Designing a nanobody against a transposase zinc-ribbon domain-containing protein

The target, a transposase zinc-ribbon domain-containing protein from Flavobacteriales: MIKSDFKSIEEVLKAYPNEQACIEHLEQIRWNGDIKSPFDSSSKVYRCKNNRYRCKNTGKYFNVKTNTIFDNTKLGLQKWFVALYIVDSKQHISSLQLSRDIGITQKSAWLMLQRIRKCFGIESNLSS

The starting nanobody, numbered sequentially along its chain: QVQLVESGGGLVQAGGSLRLSCAASGSSKLILRMGWYRQAPGKQRELVAAIMLKSPPNYADSVKGRFTLSRDNAKNTVYLQMNSLKPEDTAVYYCNVNSLITYWGQGTQVTVSS

Folding the sequences together gives this model.
Amino acid sequence: MIKSDFKSIEEVLKAYPNEQACIEHLEQIRWNGDIKSPFDSSSKVYRCKNNRYRCKNTGKYFNVKTNTIFDNTKLGLQKWFVALYIVDSKQHISSLQLSRDIGITQKSAWLMLQRIRKCFGIESNLSS
Amino acid sequence: QVQLVESGGGLVQAGGSLRLSCAASGSSKLILRMGWYRQAPGKQRELVAAIMLKSPPNYADSVKGRFTLSRDNAKNTVYLQMNSLKPEDTAVYYCNVNSLITYWGQGTQVTVSS
């Protein structure tokens, strides 16, 4: 391992300073240059504008967020990355505190926490 | 810090099977992607198989149909079932884990004798 863990929200923001940086990280780790349709892994994939792709066999569009915890989110990926860092670094966090830390509504923070907990199998020890 | 514990490597005859596992442990582990790379002597490290959150696994063409990757998200563990092994599968296999940071295992040797 060359890099140490992030020590602050500021370090995360420096590493991922905008949405494109976040997208590039996710595309690198998801596809590593070999983009696969989540709808038909054997299909040819067309590159489209704005980091979108089209699956030829199904005609459906997708992006790097499709079929992930980021799927259909209105929140920017940078806020998700910060949220993941915070949840990963703290043993307990409320939706209120998360909403304050990343500047989103408490309802959005609550939904974000629920999605993270379900996806990663985190026990309900973080109940409010 | 994430620590990766790899197991399951070894020596096997051609046509045989091995099952590799890699468990991510340590402080906290919100892991976006888990998988395996391999490196044979004198060659570059290459992707074998990887799985990212609820997506189908991605396989190298050379292992499709022979290797199966599975992931236990609750345990942050990935398993690679390697069937119909060939001498060209001989390599050091590295667990690769990605969160906001990338982690590599120390590697486990797989040797397939003819």

All structures and effects on binding here are a computer model's estimates, and none has been measured.

Problem: Is S28A, in the binder's CDR1, predicted to bring a gain, a loss or no change?

Solution: Essentially no change, so the starting design remains the incumbent, the best so far. S28 hydrogen-bonds to target D88, whereas alanine only grazes it. The bond seems dispensable, perhaps because the backbone of binder K29 and L30 also holds D88.

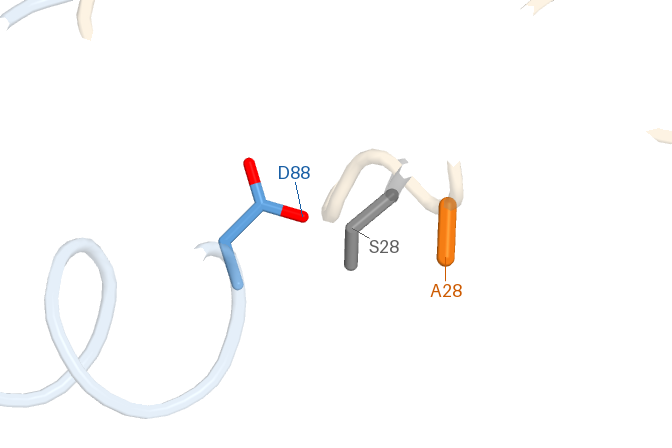
S28A beside target D88, with the old side chain in gray, the new one in orange and target residues in blue, as in all close-ups. Throughout, dashed lines are the polar contacts of just the one model drawn; the text follows the consensus of the predictions, so the two can differ.

Problem: Will S28D, N98Y and Y103M let the binder engage the target more strongly?

Solution: No, far less strongly, by prediction. In the incumbent, S28 hydrogen-bonds to target D88, N98 rests on target I29, and Y103 hydrogen-bonds to target D5. The mutant cannot be placed reliably. An aspartate beside D88 could be repelled, but no substitution can be singled out.

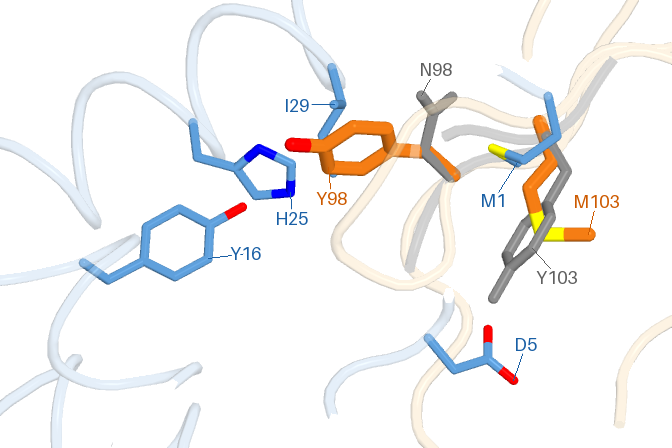
N98Y and Y103M, overlaid on the earlier pose, with target M1, D5, Y16, H25 and I29.

Problem: Could you tell me whether L30F, N58E and S99M are likely to hurt the interaction?

Solution: Yes, they are predicted to hurt it badly. Binder L30 lies against target L84, V87, D88 and F120, the S99 backbone bonds to target H25, and N58 is peripheral. Larger side chains at 30 or 99 may crowd the interface, though the mutant has no dependable pose in which to check.

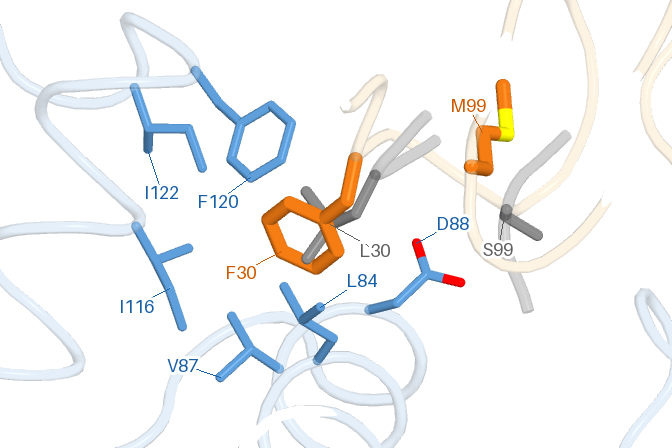
L30F and S99M with target L84, V87, D88, I116, F120 and I122.

Problem: Would you expect K29E to help this binder engage the target?

Solution: No, it is predicted to hinder engagement severely. Binder K29 hydrogen-bonds to target D88 through its backbone, which glutamate could also do, yet the mutant finds no convincing position. Swapping a positive charge for a negative one near the target's acidic D88 and D5 plausibly causes repulsion.

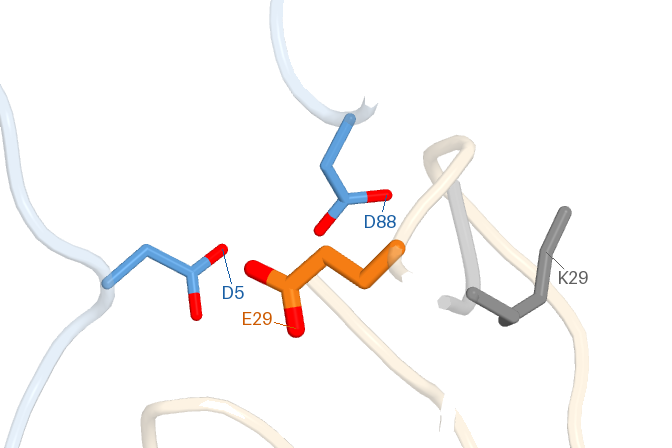
K29E, overlaid on the earlier pose, with target D5 and D88.

Problem: Can N98H, in CDR3, be regarded as beneficial for engagement?

Solution: No, it is predicted to be highly detrimental. Asparagine and histidine both rest on target I29, so the contacts do not explain the loss. The site may depend on asparagine's particular size and polar groups.

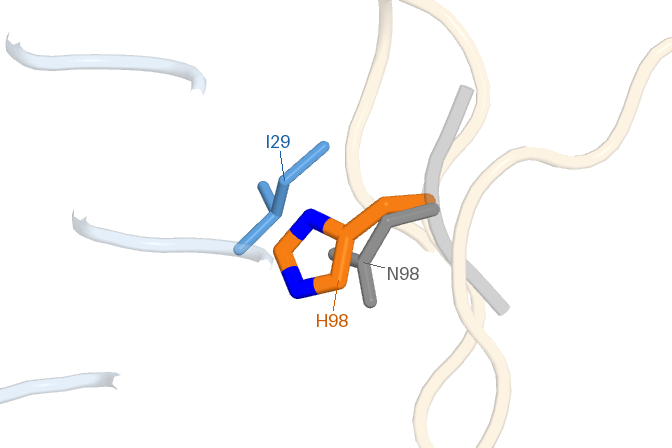
N98H beside target I29.

Problem: Does the mutant with L53Y, L100M and I101Y bind less well than the incumbent?

Solution: Yes, less well in the prediction. At binder position 53, tyrosine keeps target C119 but trades I69 and F120 for T68. M100 keeps target F6 and F81, exchanging Y85 for Y16, and Y101 adds a hydrogen bond to the F6 backbone. The new contacts may not repay the lost hydrophobic ones.

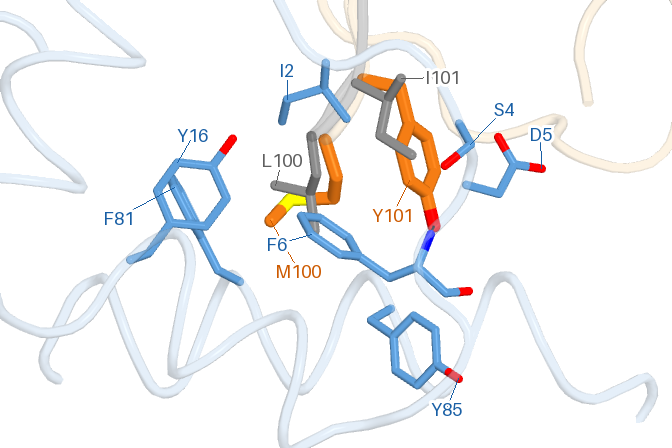
L100M and I101Y with target I2, S4, D5, F6, Y16, F81 and Y85.

Problem: Gain, loss or no predicted change from S55L, in CDR2?

Solution: A gain, and this mutant becomes the incumbent. Serine only skims target R30, T66 and N67, while leucine settles against R30 and N67. Its longer, nonpolar side chain probably covers surface that serine leaves open, such as the hydrocarbon stem of the arginine.

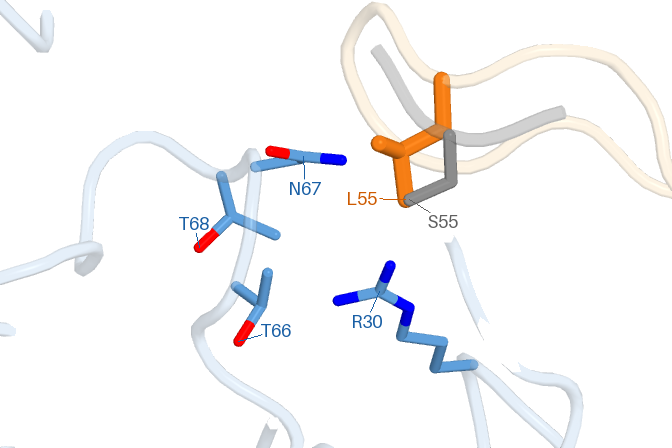
S55L with target R30, T66, N67 and T68.

Problem: Will T102Y, in CDR3, let the binder engage the target more strongly?

Solution: No, the prediction is weaker engagement. Threonine hardly meets target M1, K3 and H25. Tyrosine lies against target H25 and I29, and binder N98 gains a hydrogen bond to H25. These added contacts leave the loss unexplained, although a rigid ring may be awkward here.

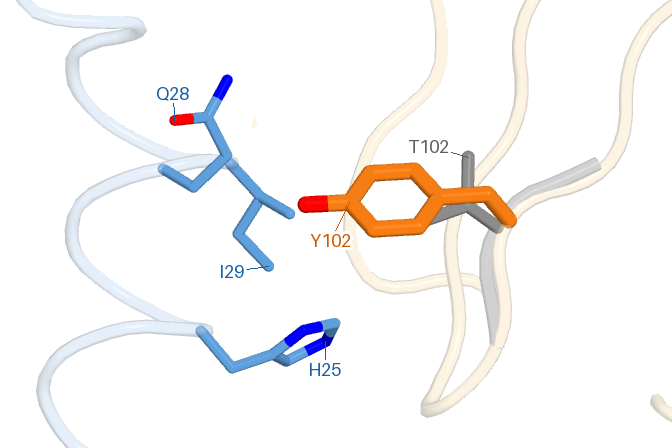
T102Y with target H25, Q28 and I29.

Problem: Are L53F, L55D and L100V likely to hurt the interaction?

Solution: Yes, the predicted harm is large. Binder F53 loses target F120, D55 replaces leucine's packing with a salt bridge to target R30, and V100 keeps target F6 and F81 while adding L84. Hydrogen bonds from binder S27 to target D5 and binder Y37 to target N32 disappear. The salt bridge does not rescue the combination, possibly because pairing charges means stripping away their water.

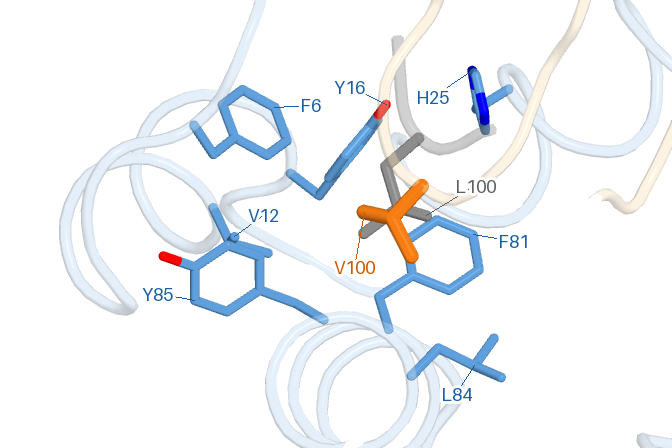
L100V with target F6, V12, Y16, H25, F81, L84 and Y85.

Problem: Would you expect I31L, N98Q and T102N to help the binder engage?

Solution: No, they should hinder it greatly, according to the model. Binder positions 31 and 102 remain marginal, while Q98 keeps target I29 and adds a hydrogen bond to target Q28. The contacts show no clear cause. Given the result with N98H, replacing N98 is a suspect, though it is not isolated here.

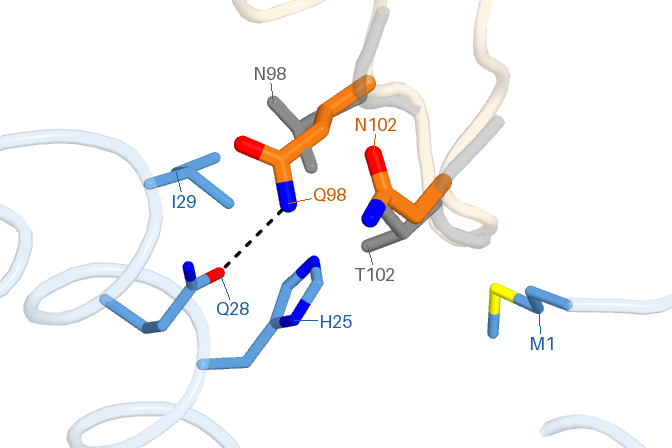
N98Q and T102N with target M1, H25, Q28 and I29.

Problem: Can L32F with I101F be regarded as beneficial for engagement?

Solution: No, the pair is predicted to be very detrimental. Binder F32 extends from target I29 to L84 and F120, and F101 adds target S4 to K3, D5 and F6. However, the backbone bond from binder S99 to target H25 is lost, suggesting that the extra bulk displaces CDR3.

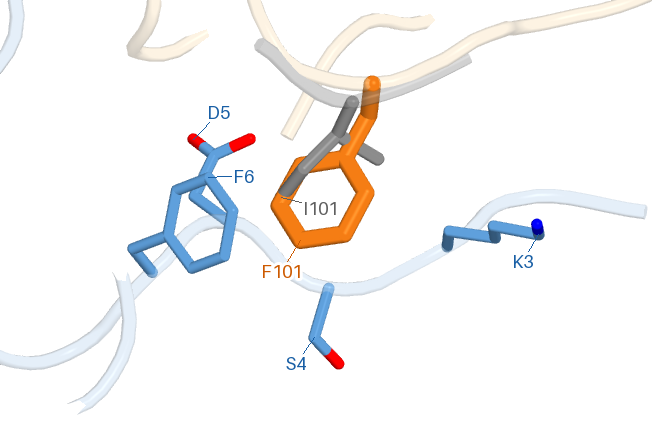
I101F with target K3, S4, D5 and F6.

Problem: Does the mutant with L53G, N98A and I101L bind less well than the incumbent?

Solution: Yes, it is predicted to bind far less well, and its placement is uncertain. Glycine removes the side chain that meets target T68, C119 and F120, and alanine shortens the one on target I29. Leucine keeps the size of I101, which meets target K3, D5 and F6. The two truncations seem the likelier causes.

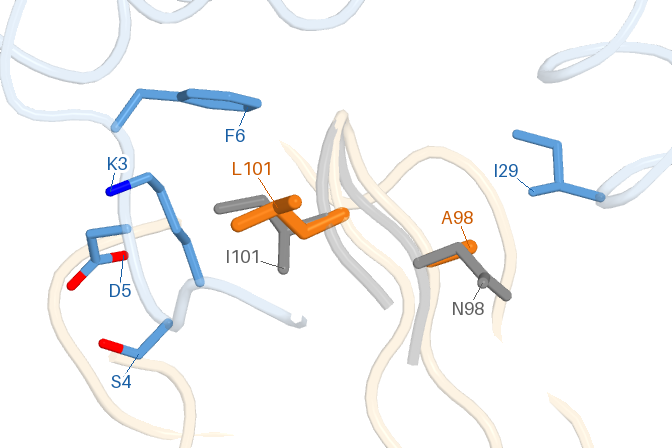
I101L and N98A with target K3, S4, D5, F6 and I29.

Problem: Should we predict a gain, a loss or no change from I31F, M52F and I101L?

Solution: A gain, and all three pass into the new incumbent. Binder F52 keeps methionine's contacts with target I29 and R30 and also reaches L26, a hydrophobic surface that could suit a ring. Position 31 still only brushes target F120, and L101 keeps target D5 and F6 but leaves K3. Binder L30 also slips off target L84, and binder L55 off target R30. F52 is a plausible contributor, but the credit cannot be divided.

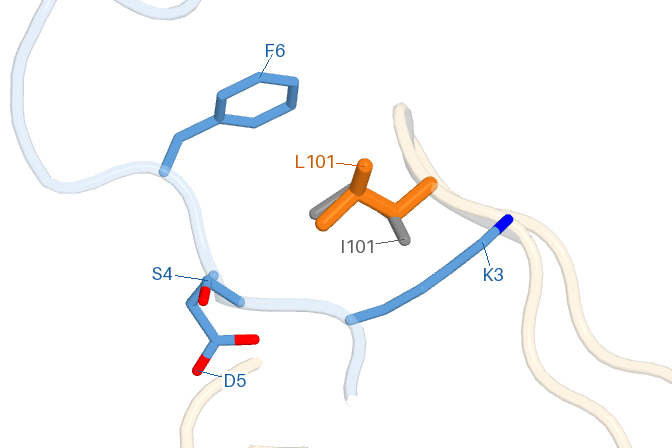
I101L with target K3, S4, D5 and F6.

Problem: Will R33T and S99G let the binder engage the target more strongly?

Solution: Yes, more strongly by prediction, and this mutant takes over as incumbent. Binder T33 gives up arginine's packing against target I29 but keeps the hydrogen bond to its backbone. G99 preserves the backbone bond to target H25, and binder L100 now meets target Y85. Together, the smaller residues may let the loops seat more comfortably.

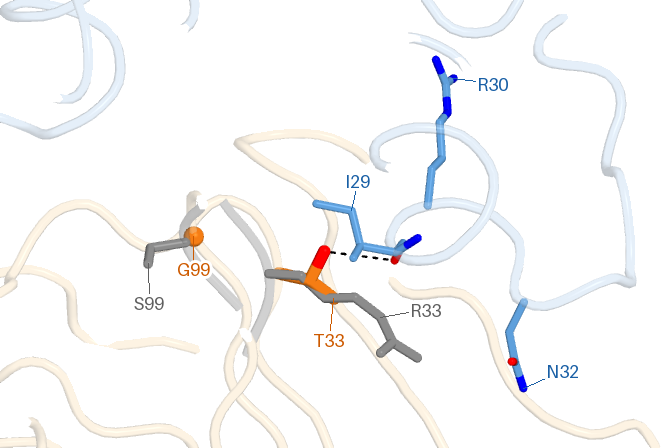
R33T and S99G with target I29, R30 and N32.

Problem: Could you say whether L30K, F31M and L101P are likely to hurt the interaction?

Solution: Yes, the model expects serious harm. Binder K30 still lies along target V87, D88 and F120 and reaches I122, but loses the backbone bond to D88 and brings a charge to a largely nonpolar patch. M31 stays marginal, while P101 touches target S4, D5 and F6 and may constrain CDR3. Binder S27 and Y37 lose their hydrogen bonds and L100 leaves target V12, suggesting a widespread disturbance.

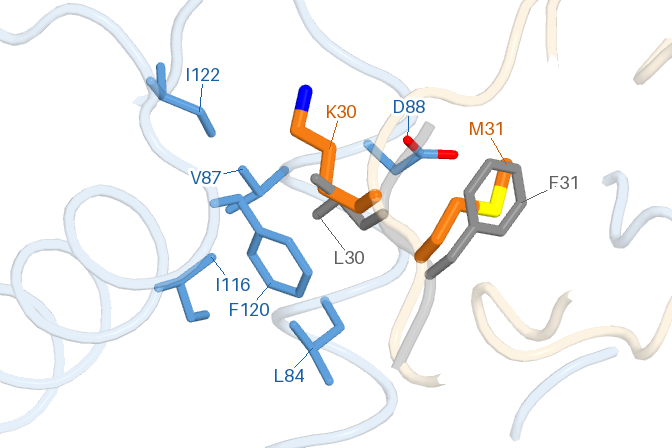
L30K and F31M with target L84, V87, D88, I116, F120 and I122.

Problem: Would you expect Y103G to help the binder engage?

Solution: No, it is predicted to hinder engagement. In the incumbent, Y103 only grazes target D5, and glycine merely grazes target K3. Yet binder F52 loses target T68 and binder L55 loses target N67. Tyrosine may therefore support the binder's shape or orientation, which flexible glycine could loosen.

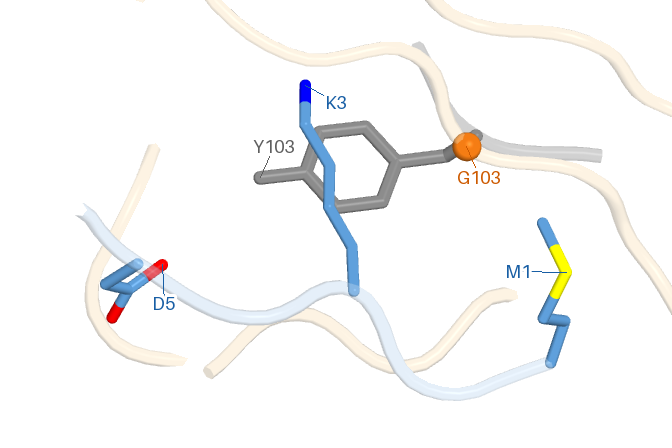
Y103G with target M1, K3 and D5.

Problem: Can T102K be regarded as beneficial for engagement?

Solution: No, it is predicted to be inconsequential, and the incumbent keeps T102. Threonine scarcely reaches target H25, whereas lysine lies against H25 and Q28 and hydrogen-bonds to Q28. A flexible chain may fit here more easily than tyrosine's ring, with the cost of ordering it offsetting the new bond.

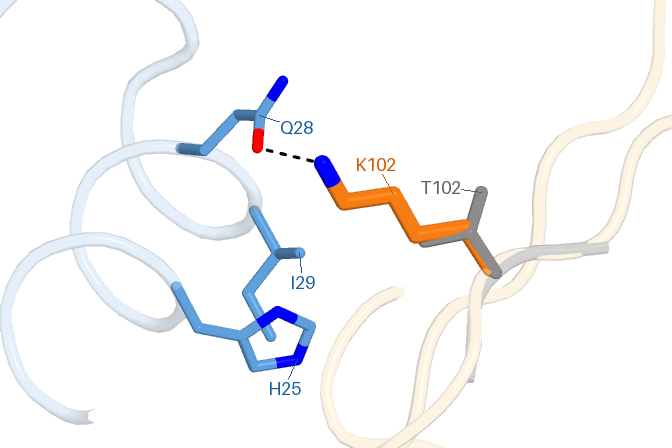
T102K with target H25, Q28 and I29.

Problem: Does the mutant with S27I, S28T and L30V bind less well than the incumbent?

Solution: Yes, less well in the model. Binder I27 cannot make serine's hydrogen bond to target D5, and T28 touches target D88 without bonding to it. V30 keeps its backbone bond to D88 but trades target V87 for L84. Since S28A is tolerated earlier, the changes at 27 and 30 are reasonable suspects, though threonine's bulk could also matter.

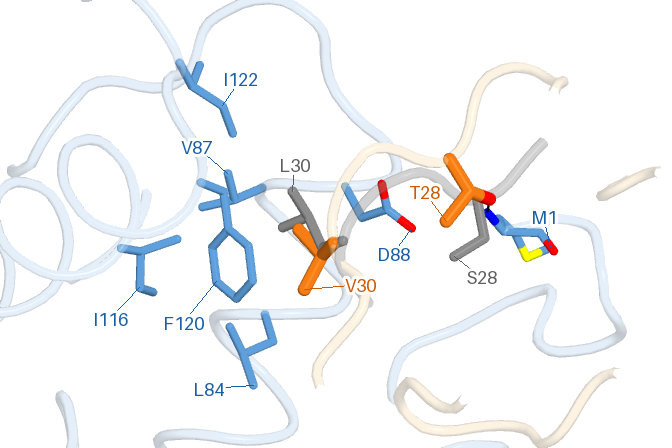
L30V and S28T with target M1, L84, V87, D88, I116, F120 and I122.

The best design overall carries I31F, R33T, M52F, S55L, S99G and I101L. It is predicted to bind far better than the start, with a confidently modelled interface.

Its sequence is: QVQLVESGGGLVQAGGSLRLSCAASGSSKLFLTMGWYRQAPGKQRELVAAIFLKLPPNYADSVKGRFTLSRDNAKNTVYLQMNSLKPEDTAVYYCNVNGLLTYWGQGTQVTVSS

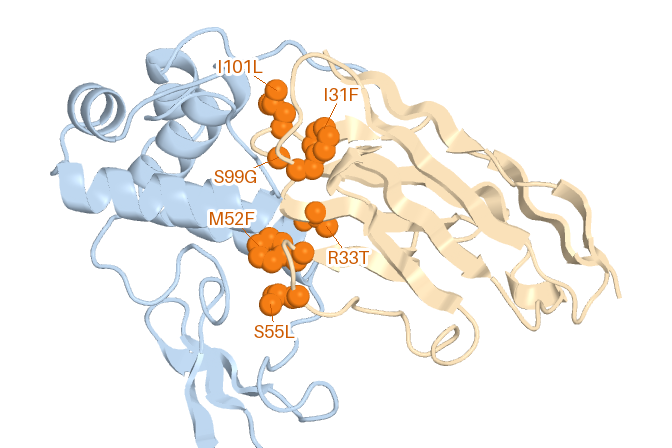
The final complex, with the target in pale blue, the binder in pale orange and the side chains that differ from the start as orange spheres.

For this target, the predictions favor well-fitted hydrophobic side chains supported by backbone hydrogen bonds. In CDR1, they favor L30 against target V87 and F120, the backbone of K29 and L30 bonded to target D88, and S27 bonded to target D5. Binder L32 covers target I29, while the small, polar T33 bonds to that residue's backbone.

In CDR2, they favor aromatic F52 across target L26, I29, R30 and T68, leucine at 53 against target T68 and C119, and leucine at 55 beside target N67. In CDR3, they favor asparagine at 98, glycine at 99 bonded to target H25, and L100 among target F6, V12, F81 and Y85, with L101 also on F6. Tyrosine at 103 appears useful despite little direct contact. Among the substitutions kept, only S55L is tested alone, so the rest are supported as combinations.

The clearest things to avoid in the binder are glutamate at 29, histidine at 98, tyrosine at 102 and glycine at 103. Every mutant that replaces L30, L53, N98 or L100 also fares worse, though nearly all carry other substitutions. An extra contact, hydrogen bond or salt bridge is no guarantee of better predicted binding.